Designing a nanobody against a TNase-like protein

The target, a TNase-like domain-containing protein from Alphaproteobacteria: MEGDVLTLVKRSSYFRLILRATPAVGAIALTAALHTPPARGADYSWPVTRVIDGDTVAVDASADFPLELSRLRVRLRGVDTPEKSRRALCAAERAASRAATAFTKQQIDNARQIVVRDPKWGAYGGRVIADLVLDGRSLSDALIEGGYGVRDRGRQTKKERTENRWKKWCSAAAK

The starting nanobody, numbered sequentially along its chain: QVQLQESGGGLVQPGGSLRLSCAASGTIFSFSFMGWYRQAPGKERELVASIFGGGGTYYAESVEGRFTISRDNVKNTLYLQMNSLKPEDTAMYYCRDFGDDSWGQGTQVTVSS

The predicted pose of the binder on its target:
């Protein structure tokens, strides 16, 4: 670590240059990486703070990450739930999206133990892809079994996913 | 594999009521997302109402306030109570289980003066 700090790292003059015009004393925040990045296969007990939609929740990861990285979105691995609002392809998909969101919220509210398993960073922006295990059961599997989502193994193009959503939620062809 | 059998359709006068039933087998009914669809002659099949396992519901605008979807988890049966029926409600009504993408064969509802 550079210097005793100053703050330990780099610190350095870069921030000082940016802040030189302020009349306040330049307080340099010490930033230390006290946490290991999520490891493959690791389990975390991040509390769910909000259900965003059927396959996405917000969590508080502050036990393992600095504040700037502690508010994460968890995208459920292996499932694709209906799109909401203007992204939905039809009214039936919007209705299914509300149902999937309500189902996910109910499952989380009823769970005694929630585990975020094997998180992997997604696109930059505070999002991880992970399994959400509720009392030992995969939420993705529960969504699929209940009819609130379709299995997504990650090998489909955007066009194929859109076609599959239309087929599941908007096409009413009887078999 | 889920099997669905609708019943309860029939001929009624405008303003009348019917209760449709959908007996389901082969599913874990208590948390399944299910719905009622209808198809009028010359029209596409449309979602009328749906219900998720926790009891939350959705209704198409054309039936809200007149139709009520419900489920009986002991009997594994989905219901659609239809009140204040109008000629525009005339259609073949289908039950659907979204988990298995199963459909019933339908039950005819005819509303005529």
């Amino acid at each position: 670590m550079e210097g005793d700090v100053l703050t330990l790292v780099k610190r350095s003059s870069y921030f000082r240059l940016i802040l030189r015009a302020t009349p306040a004393v330049g307080a340099i925040a010490l930033t230390a990486a006290l946490h290991t990045p999520p490891a493959r296969g690791a389990d975390y007990s991040w509390p769910v703070t909000r259900v965003i939609d059927g396959d996405t929740v917000a969590v508080d990861a502050s036990a393992d990450f600095p504040l700037e990285l502690s508010r994460l979105r968890v995208r459920l691995r292996g499932v694709d739930t209906p799109e909401k609002s203007r992204r939905a392809l039809c009214a039936a998909e919007r209705a299914a999206s509300r149902a999937a969101t309500a189902f996910t919220k109910q499952q989380i509210d009823n769970a005694r133990q929630i585990v975020v398993r094997d998180p992997k960073w997604g696109a930059y922006g505070g999002r991880v892809i992970a399994d959400l295990v509720l009392d030992g059961r995969s939420l993705s599997d529960a969504l699929i079994e209940g009819g609130y989502g379709v299995r997504d193994r990650g090998r489909q193009t955007k066009k194929e996913r859109t076609e599959n959503r239309w087929k599941k939620w908007c096409s009413a062809a009887a078999k | 594999q889920v099997q669905l059998q609708e019943s309860g359709g029939g001929l009624v006068q405008p303003g009348g009521s019917l209760r449709l039933s959908c007996a389901a087998s082969g599913t874990i009914f208590s948390f399944s997302f299910m719905g009622w669809y209808r198809q009028a002659p010359g029209k596409e099949r449309e979602l009328v109402a749906s219900i998720f396992g926790g009891g939350g519901t959705y209704y198409a605008e054309s039936v809200e306030g007149r139709f009520t979807i419900s489920r009986d988890n002991v009997k594994n049966t989905l219901y659609l109570q239809m009140n204040s029926l109008k000629p525009e409600d005339t259609a073949m009504y289908y039950c659907r289980d979204f988990g298995d993408d199963s459909w019933g064969q339908g039950t005819q509802v005819t509303v005529s003066s």

All structures and binding outcomes here are computed predictions, not measurements.

1. The first variant changes F to I at position 33, in CDR1, and G to Q at position 99, in CDR3. F33 rests against target A96, A99, G147, Y148 and W169, with a backbone hydrogen bond to G146; binder G99 grazes target I144 through G147. Do these replacements sacrifice predicted binding strength? Yes, and no reliable pose emerges, so the starting design remains the incumbent. Isoleucine may cover less surface than the ring, or glutamine may crowd a tight spot.

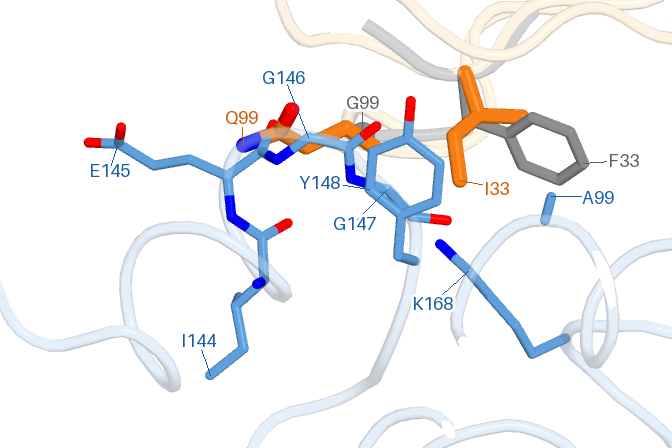
F to I at position 33 and G to Q at position 99, overlaid on the earlier pose near target A99 and I144 through Y148, with old side chains gray, new ones orange and target residues blue. Only one of the repeated predictions is pictured each time, with dashes for its possible hydrogen bonds; only those that persist from model to model count as bonds in the text.

2. This variant pairs F to R at position 33, on that largely nonpolar patch, with the same G to Q at position 99. What's the binding verdict? Unfavorable: predicted binding weakens, with no dependable pose. Burying arginine's charge could be costly, but the shared glutamine may account for both results.

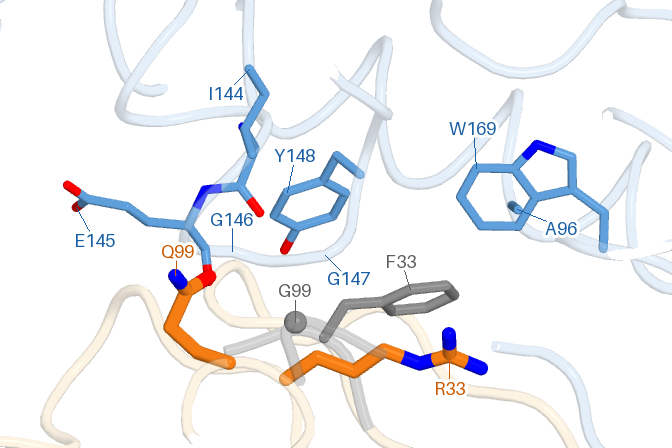
F to R at position 33 and G to Q at position 99, near target A96, G146, Y148 and W169.

3. Next come F to T at position 98 and G to R at position 99. Binder F98 lies against target G147 and W169 and hydrogen-bonds to K168 through its backbone, while its glycine neighbor makes only glancing contact. Is this a better or a worse binder? A worse one, by prediction, and its placement is uncertain. Losing the ring beside W169 or adding bulk at the glycine could each be responsible.

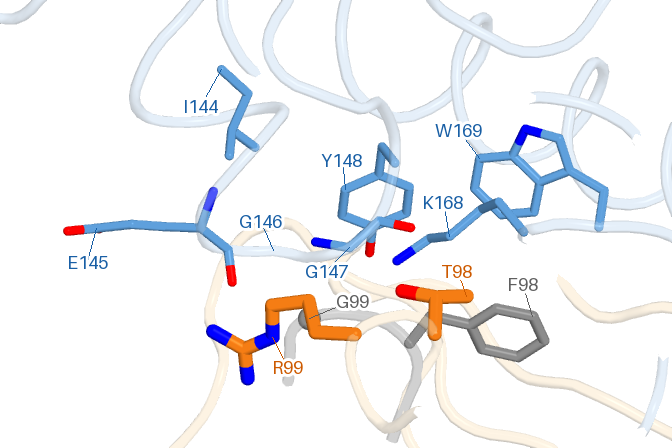
F to T at position 98 and G to R at position 99, overlaid on the earlier pose near target G147, K168 and W169.

4. Binder G53, in CDR2, hydrogen-bonds through its backbone to target Y148. Which direction does predicted binding move with G to V at position 53? Downward, and the model finds no convincing pose. Glycine permits close approach and backbone angles that branched valine resists, so the replacement probably disturbs that bond.

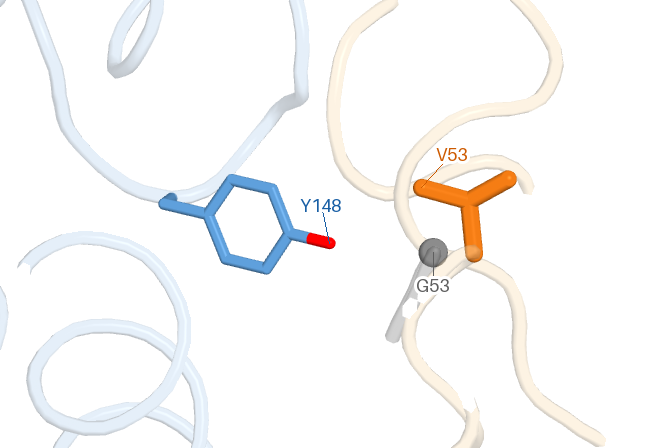
G to V at position 53, overlaid on the earlier pose beside target Y148.

5. Here F to M at position 52 joins F to I at position 98. The first ring, in CDR2, touches target A102 and Y148; the second touches G147 and W169. How does predicted binding shift, if at all? It shifts downward, leaving no trustworthy pose. Both replacements stay hydrophobic, which suggests that flat aromatic shape matters at one site or both.

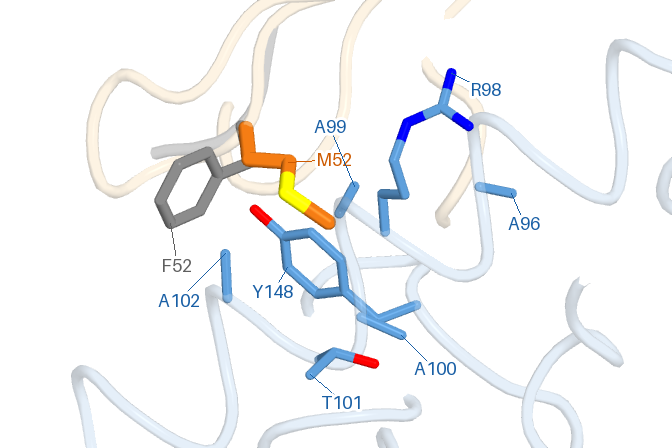
F to M at position 52, overlaid on the earlier pose near target R98, A99, A102 and Y148.

6. This variant makes F to S at position 31, in CDR1, and D to N at position 101, in CDR3. F31 contacts target G146 and bonds through its backbone to Y148; D101 forms a salt bridge with target K168. Is binding lost? Yes, predicted binding declines and the pose is unresolved. Serine offers little packing surface and asparagine has no charge, so either could contribute.

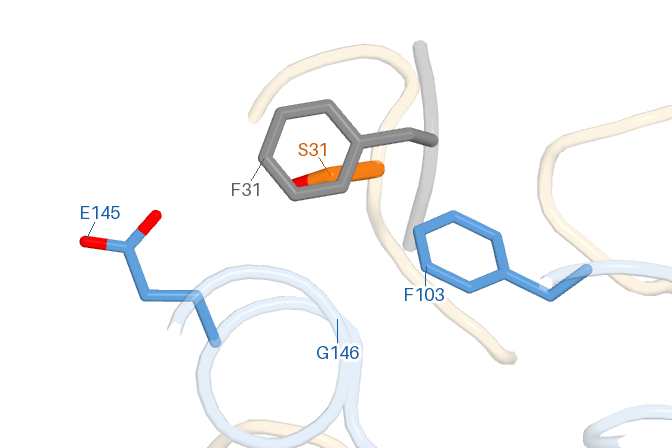
F to S at position 31, overlaid on the earlier pose near target F103, E145 and G146.

7. Both binder rings that touch target G147 and W169 are replaced here: F to S at position 33 and F to S at position 98. Does this sacrifice binding strength? Yes, the prediction is weaker, with no credible pose. Two small polar side chains probably leave that surface poorly covered, though their separate costs are unknown.

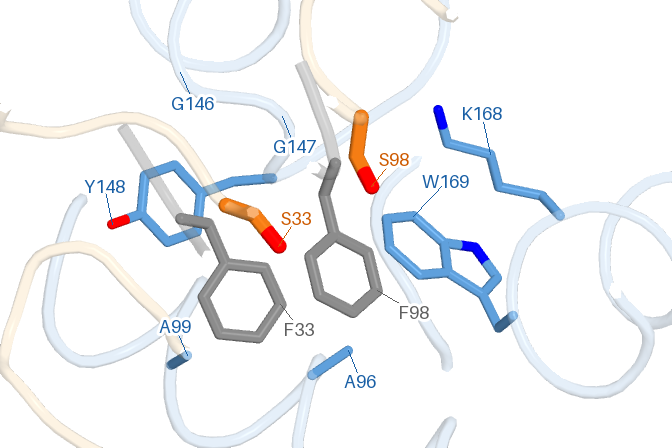
F to S at positions 33 and 98, near target A96, A99, G147, Y148 and W169.

8. Binder R96, in CDR3, hydrogen-bonds to the backbone of target K168. What's the verdict on R to K at position 96? Unfavorable: computed binding is weaker and no pose is secure. The charge is unchanged, so arginine's longer reach and forked, hydrogen-bonding tip are the likely losses.

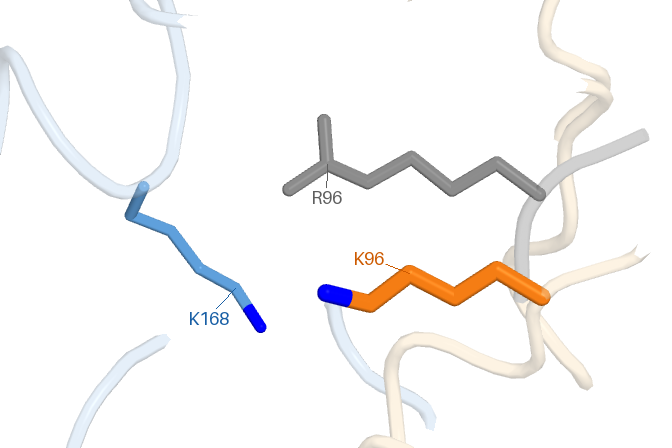
R to K at position 96, beside target K168.

9. Two CDR2 replacements come together: F to W at position 52 and G to T at position 54. F52 touches target A102 and Y148, while G54 only brushes Q106. Do they make a better or a worse binder? A much better one, as modelled, and both carry forward in the new incumbent. W52 meets target R98, A99 and Y148, and T54 settles against A102 and Q106. The pair appears to cover more of the target helix, but neither can be credited alone.

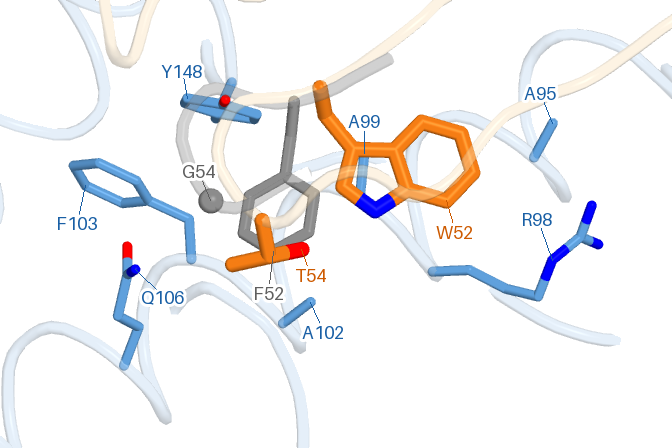
F to W at position 52 and G to T at position 54, near target R98, A99, A102, Q106 and Y148.

10. The incumbent's T54 sits against target A102 and Q106. Which direction does binding move with T to L at position 54? Steeply downward, in the prediction. The pose shifts, and leucine loses A102 and scarcely reaches Q106. Its larger side chain probably does not fit beside the helix.

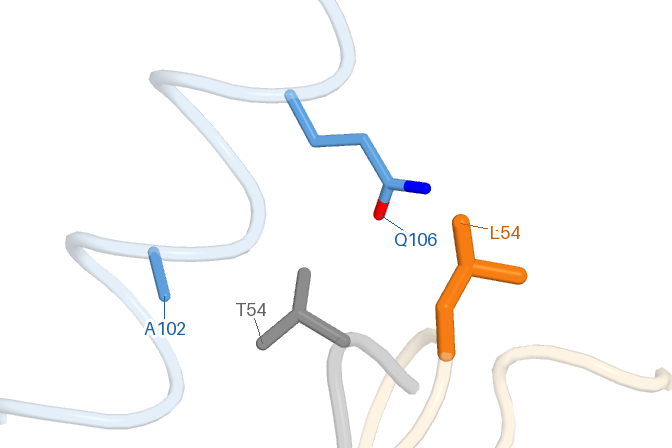
T to L at position 54, near target A102 and Q106.

11. Binder R96 bonds to the backbone of target K168, but also sits near that lysine's like charge. How does predicted binding shift with R to D at position 96? It shifts far downward, with no reliable pose. Aspartate removes the repulsion, yet it is short and cannot donate the hydrogen bond. Together with the lysine variant, this suggests that arginine's geometry matters more than charge.

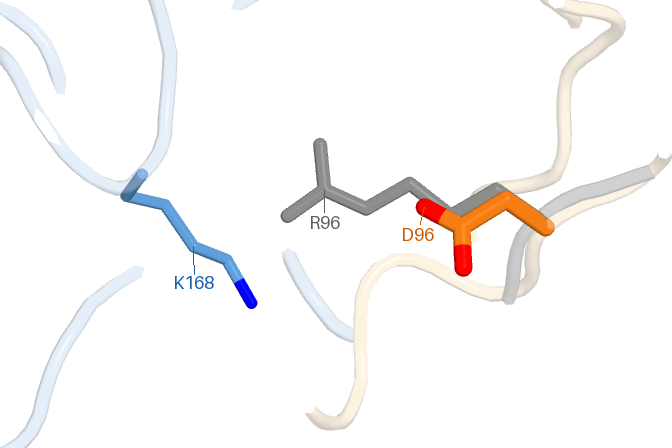
R to D at position 96, overlaid on the earlier pose beside target K168.

12. This variant combines F to Y at position 33 with T to G at position 54. F33 covers target A96, A99, G147, Y148 and W169, and T54 touches A102 and Q106. Is binding lost? No, predicted binding gains greatly, and this becomes the incumbent. Y33 keeps those contacts except G147, along with the backbone bond to G146. G54 merely skims Q106, while W52 now reaches target A102, F103 and Q106. Removing threonine may free room for tryptophan, though tyrosine's share of the gain cannot be separated.

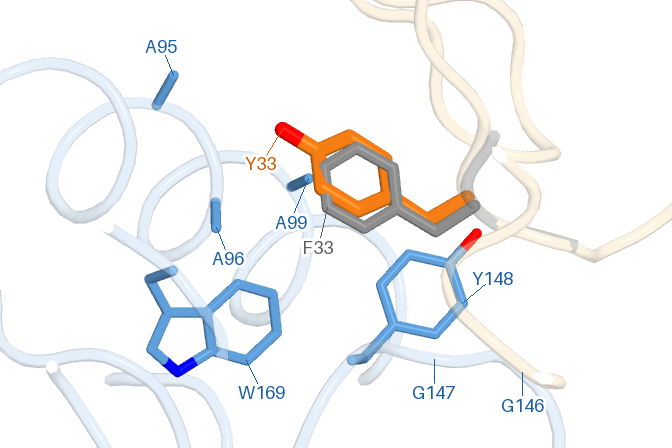
F to Y at position 33, near target A96, A99, G146, Y148 and W169.

13. Now F to D at position 31 accompanies D to N at position 101. In the incumbent, F31 leans on target F103, E145 and G146, while D101 contacts K175 and salt-bridges to K168. Does the pair sacrifice binding strength? Yes, heavily by prediction, and no dependable pose remains. Aspartate puts negative charge near E145 where a ring once packed, and asparagine gives up the salt bridge; either could hurt.

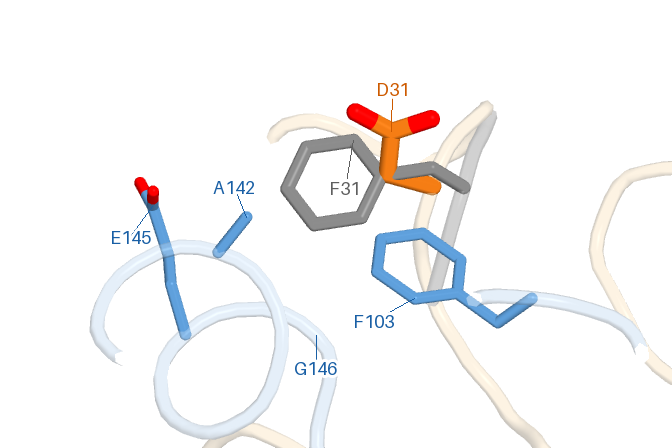
F to D at position 31, overlaid on the earlier pose near target F103, E145 and G146.

14. The replacements here are Y to R at position 58, in CDR2, and D to E at position 100, in CDR3. Y58 rests on target A95, and D100 hardly touches target K175. What's the binding verdict? Strongly unfavorable: predicted binding is much weaker and the pose uncertain. Arginine may suit poorly a helix that carries target R94 and R98, although the milder glutamate replacement cannot be cleared.

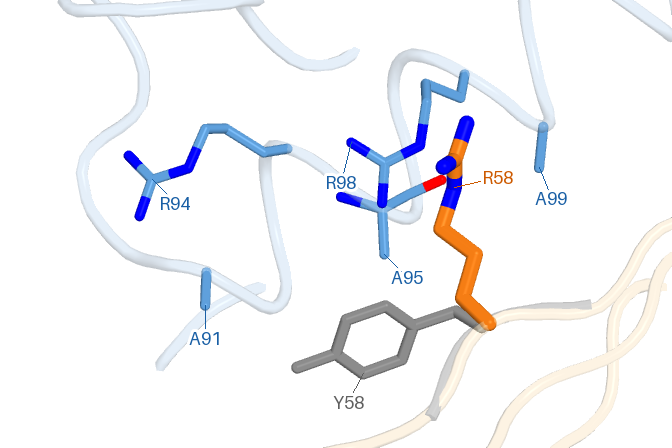
Y to R at position 58, overlaid on the earlier pose near target R94, A95 and R98.

15. This variant takes F to D at position 31, beside target F103, E145 and G146, and Y to F at position 33, over target A96, A99, Y148 and W169. Is it a better or a worse binder? A far worse one in the model, without a convincing pose. Earlier incumbents accommodate F33, and both variants with D31 fall sharply, so aspartate is the likelier cause, though it is never tried alone.

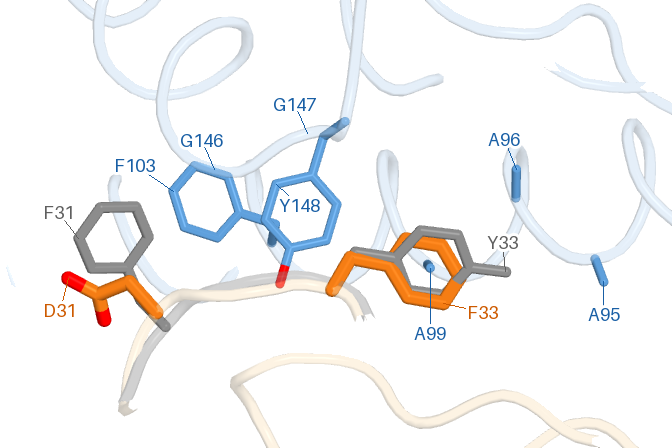
F to D at position 31 and Y to F at position 33, overlaid on the earlier pose near target A96, A99, F103 and Y148.

16. Binder D100 makes only slight contact with target K175. Which direction does predicted binding move with D to K at position 100? Upward, and the variant becomes the incumbent. K100 has no consistent target contact. Elsewhere, framework R45 gains contact with target A174, and D101 stops packing against K168 while keeping its salt bridge. These changes do not clearly explain the gain.

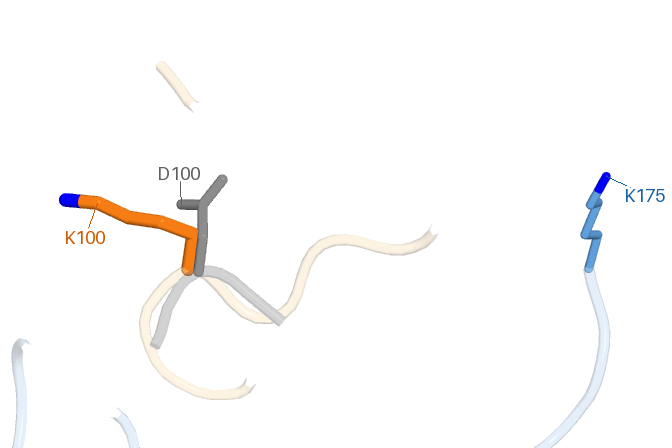
D to K at position 100, near target K175.

The best design is this last incumbent, predicted to bind far better than the start, with a confidently modelled interface. It keeps F to Y at position 33, F to W at position 52 and D to K at position 100, while position 54 is back to glycine.

Its sequence: QVQLQESGGGLVQPGGSLRLSCAASGTIFSFSYMGWYRQAPGKERELVASIWGGGGTYYAESVEGRFTISRDNVKNTLYLQMNSLKPEDTAMYYCRDFGKDSWGQGTQVTVSS

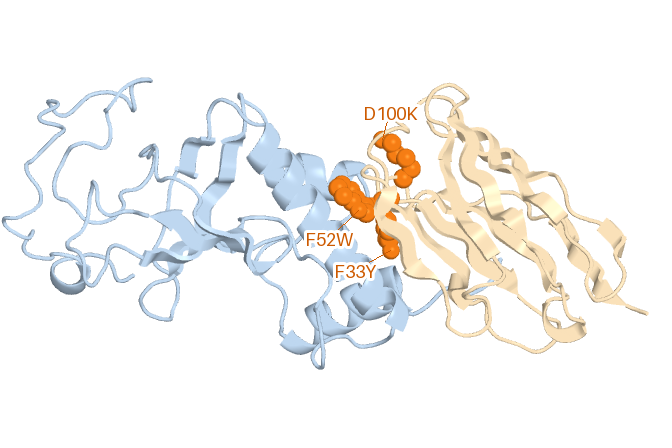
The whole final complex, with the target pale blue, the binder pale orange and side chains that differ from the start as orange spheres.

For this target, the predictions favor aromatic binder side chains over the alanine-rich helix and the surface around Y148 and W169: F31, Y33, W52, Y58 and F98. Most evidence for these comes from paired replacements, so individual contributions remain uncertain. Binder R96 and D101 engage target K168, and framework Y37, R45, L47 and W103 add packing around target A92, A172 and A174.

The predictions also favor glycine at binder position 53, a small residue at 54, arginine specifically at 96, and lysine over aspartate at 100. They argue against trading the interface rings for smaller or charged groups, especially aspartate at 31. More tentatively, they discourage enlarging G99 or neutralizing D101, since both changes are tried only alongside others.